# Editing a minibinder against L-rhamnose mutarotase

A tyrosine on a helix of L-rhamnose mutarotase, from Eubacteriales, marks one side of a site that also includes nonpolar side chains, acidic residues and loop backbone. Here a 77-residue minibinder is edited against that site. Every structure and every shift in binding comes from computation, with no experiment to check it.

Target: MRIGRVVKVKADMKERYKQLHAKPWAEVTKAIHDCNIKNFSIYLKGELLFSYFEYIGDNYAQDMKALDELTKDWLKETDQCQEPVEGALEGELWSVMEEVFYQE

Starting binder: QPELTREERLARLRARRAEIVRPGEEKFGPGAADYFAALAERARENPLYVSRYGEPEEFAELARQYRQVLAAIERLQ

Modelled complex:
Amino acid sequence: MRIGRVVKVKADMKERYKQLHAKPWAEVTKAIHDCNIKNFSIYLKGELLFSYFEYIGDNYAQDMKALDELTKDWLKETDQCQEPVEGALEGELWSVMEEVFYQE
Amino acid sequence: QPELTREERLARLRARRAEIVRPGEEKFGPGAADYFAALAERARENPLYVSRYGEPEEFAELARQYRQVLAAIERLQ
């Protein structure tokens, strides 16, 4: 399962966001791996953060629930740097985008 | 709707919840009900940031429907 997503970075938090992701916490790196996520990348342009990851497991809901729990303290730090894009659904921080093209 | 009892309304809401959970478990795995419930609790704590990793559109829709039904059940209890 491929996930492409977008969020805004707060203008005064760009450097904080980059610092956090330059040296992610070891428990976050482990949690991402253990929850069957691979090829996880984040890109910054202007005030937009674009992210891509692949879920490679067999139980998406269970693994994503575990990931959310295992990374709770990390998310408190990154939530402070981010805000939803215009048109985001109610309660959604990251907006998941429609995949319009894929080539292996 | 005319004159449904409280118990009849609860039974309909519980059936609606089950109809949300079934496709969630079929498409996203047997943990879907537990994750829907966890997201509902997150929405009570911080309604602005319920899903922080982002969810596929089908999952997000089911999770939103689940929260609405759960809130309706709670108002009747």

Edits always name binder residues. Each variant is built from and compared with the working design, the best so far.

## R42V+E55V

Binder R42, in helix 2, forms a salt bridge with target D68, while loop residue E55 grazes target Y60 and V96. What happens when both become valine?

Prediction: Computed binding drops sharply, and no reliable pose emerges. Losing the salt bridge may contribute, but the edits cannot be separated.

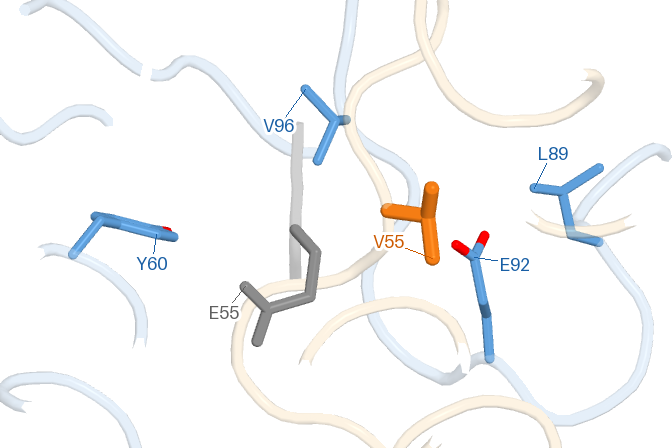
E55V near target Y60, L89, E92 and V96, with the old side chain gray, the new one orange and target residues blue. Here and below, any dashes link polar atoms that lie close in one sampled model; the text counts only contacts that most of the models share.

## D34E+V50A

D34 in helix 2 rests against target K65, and loop residue V50 against target G91. How does lengthening one and shortening the other fare?

Prediction: The modelled interface deteriorates. Both contacts persist, and binder A50 and P47 gain backbone hydrogen bonds to target G91, so the contacts do not explain the decline.

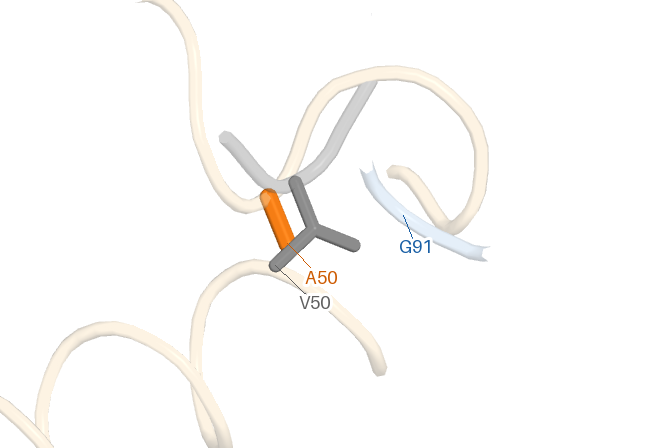
V50A beside target G91.

## Y53T

Loop residue Y53 lies against target M64, L67 and L75, hydrogen-bonds to T71, and reaches R5 through its backbone. What does threonine do here?

Prediction: This is a poorer predicted binder. Of those contacts, only the backbone bond survives. Threonine is probably too small to fill the nonpolar pocket.

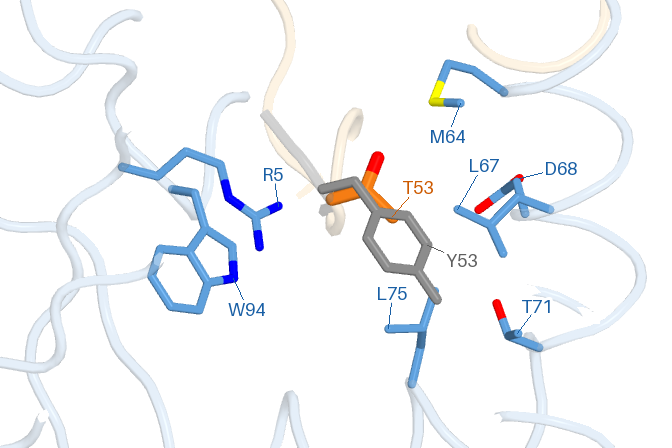
Y53T among target R5, M64, L67, T71 and L75.

## R42K+G54V

Lysine keeps the charge that R42 offers target D68. Valine adds bulk at loop residue G54, which skims target Y60, W94 and V96. What follows?

Prediction: Computed binding falls steeply, leaving the pose uncertain. Valine may restrict a loop that needs glycine's flexibility, though lysine could share the blame.

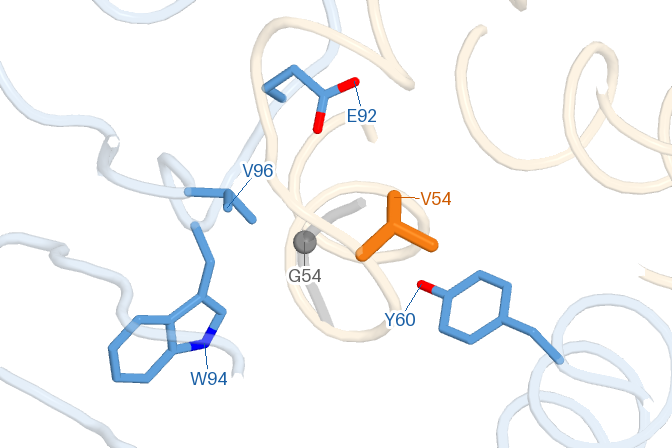
G54V, laid onto the earlier pose, near target Y60, W94 and V96.

## G29S+R42H+R52I

Loop residue G29 brushes target N59 and A61. R42 pairs with target D68, and loop residue R52 with D68 and D79 while touching L75. How does replacing all three turn out?

Prediction: The variant is a much poorer predicted binder, with no dependable placement. Lost charge pairing or altered loop shape could be responsible.

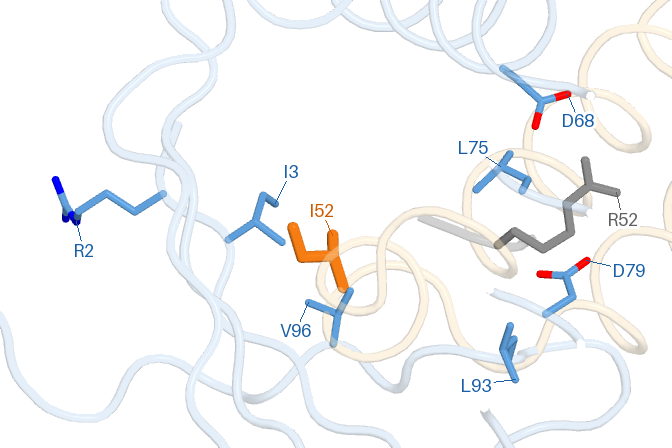
R52I, laid onto the earlier pose, near target D68, L75 and D79.

## R42D

What if the only edit reverses the charge of R42, the partner of target D68?

Prediction: Computed binding goes down. Binder D42 sits near target D68, where repulsion is likely, and binder Y49 and F59 lose contact with target D79 and Y60. A pose survives, hinting that companion edits contributed to the earlier, larger losses.

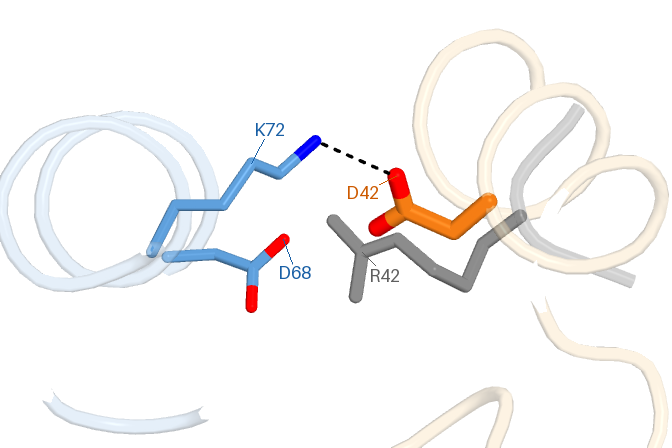
R42D near target D68 and K72.

## F28I+A60M

F28 in helix 1 touches target M1 and Y60, with backbone hydrogen bonds to Y60 and A61. Binder A60, in helix 3, hardly reaches target E92. How do isoleucine and methionine compare?

Prediction: The modelled interface deteriorates badly and has no trustworthy pose. Isoleucine may fit poorly where the flat ring lay, but its effect is not isolated.

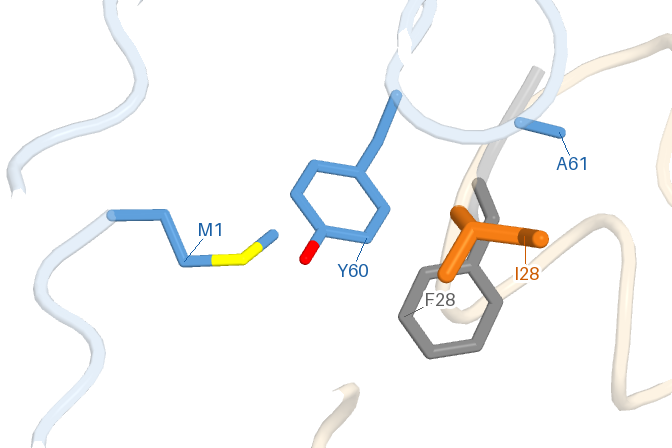
F28I beside target M1, Y60 and A61.

## D34Y+Y35K+F59V

In helix 2, D34 meets target K65, and Y35 covers target A61, M64 and K65. F59 in helix 3 leans on target Y60. What comes of changing all three?

Prediction: Computed binding plunges, and the binder cannot be placed reliably. Removing both rings plausibly strips away nonpolar packing, though no single edit can be blamed.

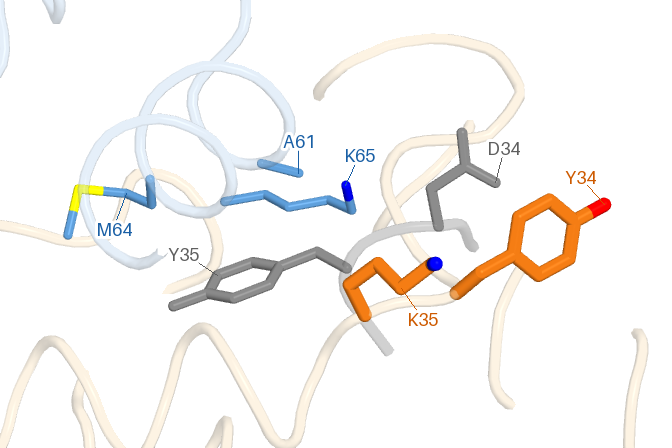
Y35K+D34Y, laid onto the earlier pose, beside target A61, M64 and K65.

## A32P

A32 in helix 2 makes only glancing contact with target A61. What does proline change?

Prediction: The result is a far poorer predicted binder without a settled pose. Proline lacks a backbone amide hydrogen and may distort the start of this helix.

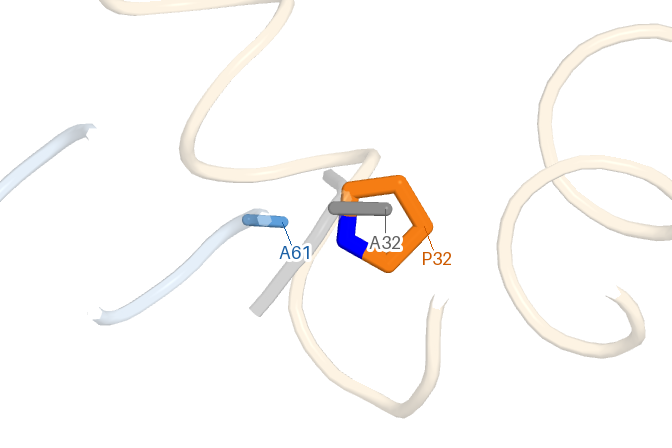
A32P near target A61.

## P30S+L48E+F59M

In the loops, P30 touches target N59, and L48 grazes target G91 and E92. Binder F59 rests on target Y60. How does this combination do?

Prediction: The modelled interface improves, and this becomes the working design. Binder S30 hydrogen-bonds to target N59 through side chain and backbone, joined by the backbone of binder G31. Binder M59 reaches target Y60 and A61, while E48 stays peripheral. The added bonds may help, but credit belongs to the set.

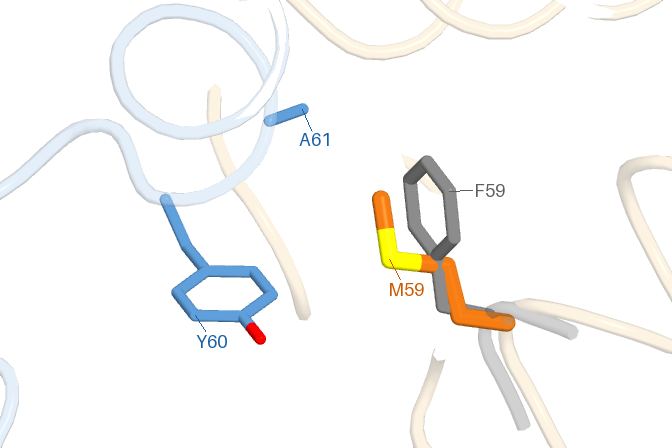
F59M beside target Y60 and A61.

## P56F

Loop residue P56 lies against target Y60. What does phenylalanine bring?

Prediction: Computed binding goes down sharply. The ring touches target M1, Y60 and V96, so the added contacts leave the loss unexplained. Proline may have been shaping the loop.

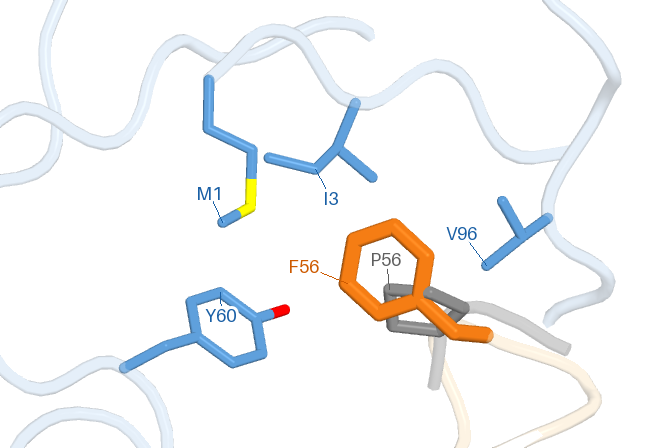
P56F among target M1, I3, Y60 and V96.

## P47D+A60H

Loop residue P47 skims target G91, and binder A60 scarcely reaches target L89 and E92. What do polar replacements do?

Prediction: This is a better predicted binder and the new working design. Binder H60 lies against target L89 and E92 and hydrogen-bonds to E92, as does the backbone of binder E55. Binder D47 makes no lasting contact, so histidine is the likelier contributor, though it is not isolated.

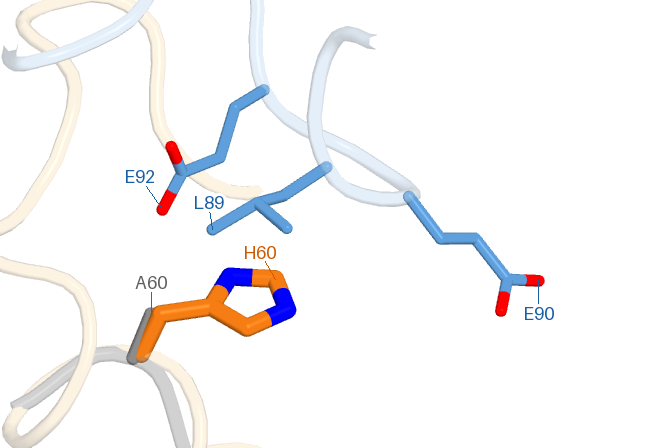
A60H beside target L89, E90 and E92.

## Y53F+E57Q

Y53 sits among target M64, L67, D68 and L75 and hydrogen-bonds to T71. E57 in helix 3 touches target L89. What if they lose a hydroxyl and a charge, respectively?

Prediction: Computed binding is about the same, and the working design stays. Binder F53 keeps the packing without the bond to target T71, while Q57 only brushes target L89. The ring seems to matter more than its hydroxyl.

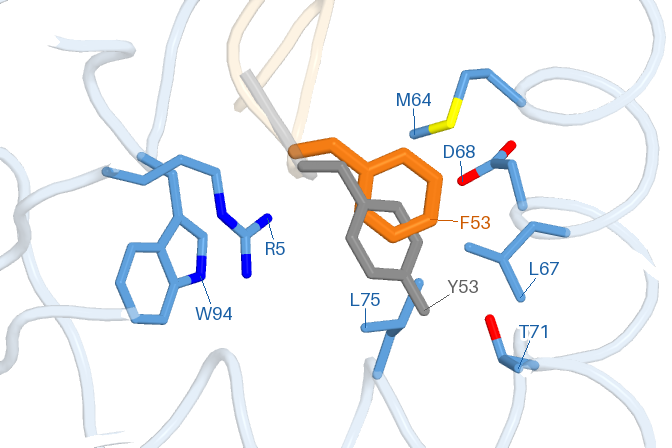
Y53F among target M64, L67, D68, T71 and L75.

## S51A

Loop residue S51 forms backbone hydrogen bonds with target G91 and L93. How does alanine compare?

Prediction: The modelled interface is roughly as good, and the edit is not kept. Those bonds fade, but binder Y49 meets target E92 and binder H60 bonds to the backbone of target E90, perhaps compensating.

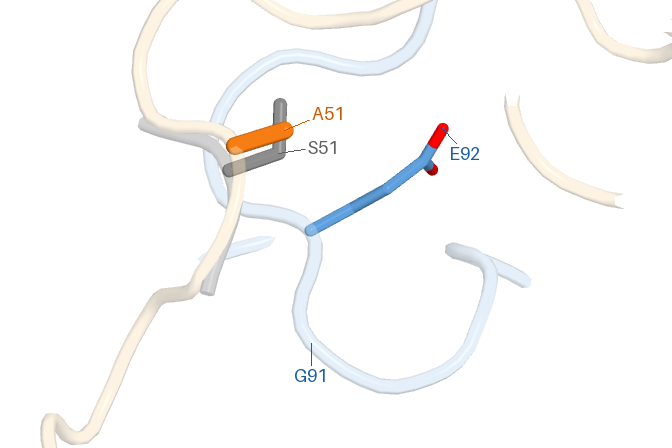
S51A near target G91 and E92.

## G29Y+Y53L

G29 grazes target N59 and A61, while Y53 fills the pocket by target M64, L67 and L75. What happens when the first grows and the second shrinks?

Prediction: Computed binding falls heavily, with no credible pose. Leucine may not replace an aromatic ring, or tyrosine may crowd the glycine's turn.

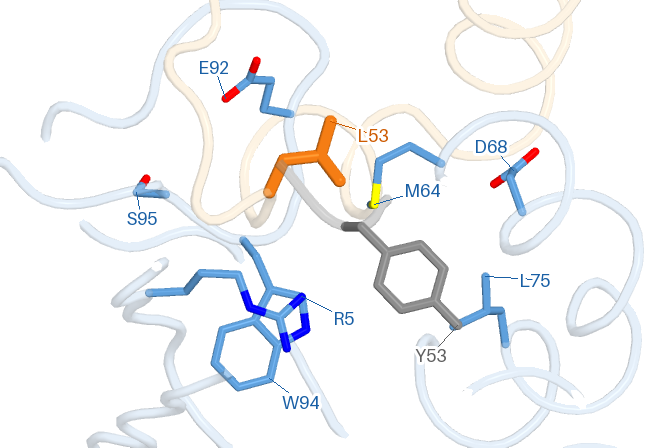
Y53L, laid onto the earlier pose, near target M64, D68, L75 and W94.

## R52D

R52 now touches target L75 and forms a salt bridge with target D79. What does reversing its charge do?

Prediction: Computed binding goes up, and the edit joins the working design. Binder D52 keeps the L75 contact and gains a backbone hydrogen bond with target W94, while binder Y35 bonds to target D68. These gains may outweigh placing an acid near target D79 and losing the salt bridge from binder R42.

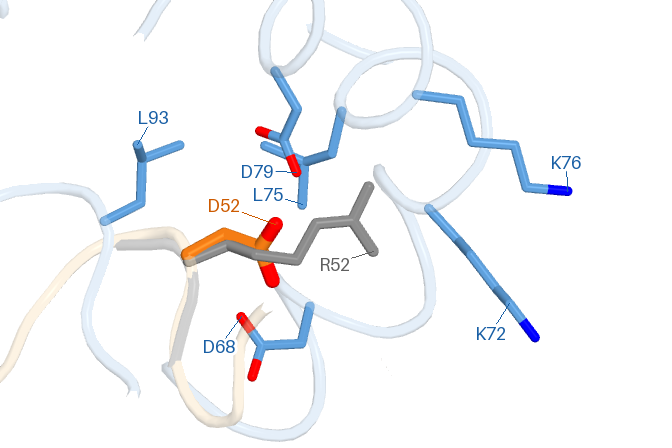
R52D near target D68, L75, K76 and D79.

## H60I

Binder H60 touches target L89 and E92 and hydrogen-bonds to E92. How does a nonpolar side chain fare?

Prediction: The modelled interface deteriorates, so histidine stays. Isoleucine keeps the packing but loses the hydrogen bond, and the backbone bonds from binder D52 and E55 also vanish. Histidine's polar ring probably helps anchor this region.

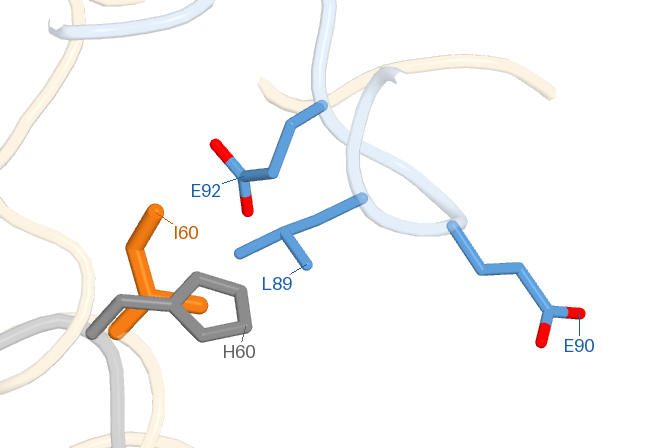
H60I beside target L89, E90 and E92.

## The resulting design

The best design carries P30S+P47D+L48E+R52D+F59M+A60H. It is a far better predicted binder than the start, with a confidently modelled interface.

Final binder: QPELTREERLARLRARRAEIVRPGEEKFGSGAADYFAALAERARENDEYVSDYGEPEEMHELARQYRQVLAAIERLQ

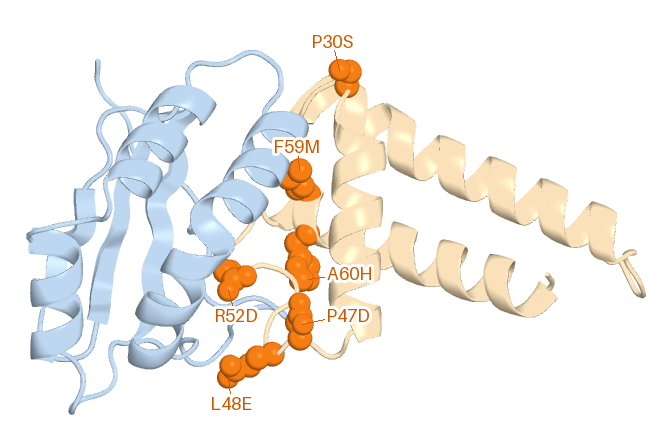
The final complex, with the target pale blue, the binder pale orange and side chains that differ from the start as orange spheres.

## What this target wants

The predictions favor an aromatic ring at binder position 53, against target M64, L67 and L75, and histidine at 60, bonding to target E92. Binder F28 and Y35 cover the target helix from Y60 to K65, although neither was edited alone. Serine at 30 and methionine at 59, introduced together, suit target N59 and Y60.

Backbone pairing from binder positions 50 to 52 to target G91, L93 and W94 also carries the modelled interface. Aspartate is preferred to arginine at 52, despite the nearby acid.

The predictions argue against proline at 32, aspartate at 42, threonine at 53, phenylalanine at 56 and isoleucine at 60. Replacing binder G29 or G54 also looks risky, though both changed only alongside other edits.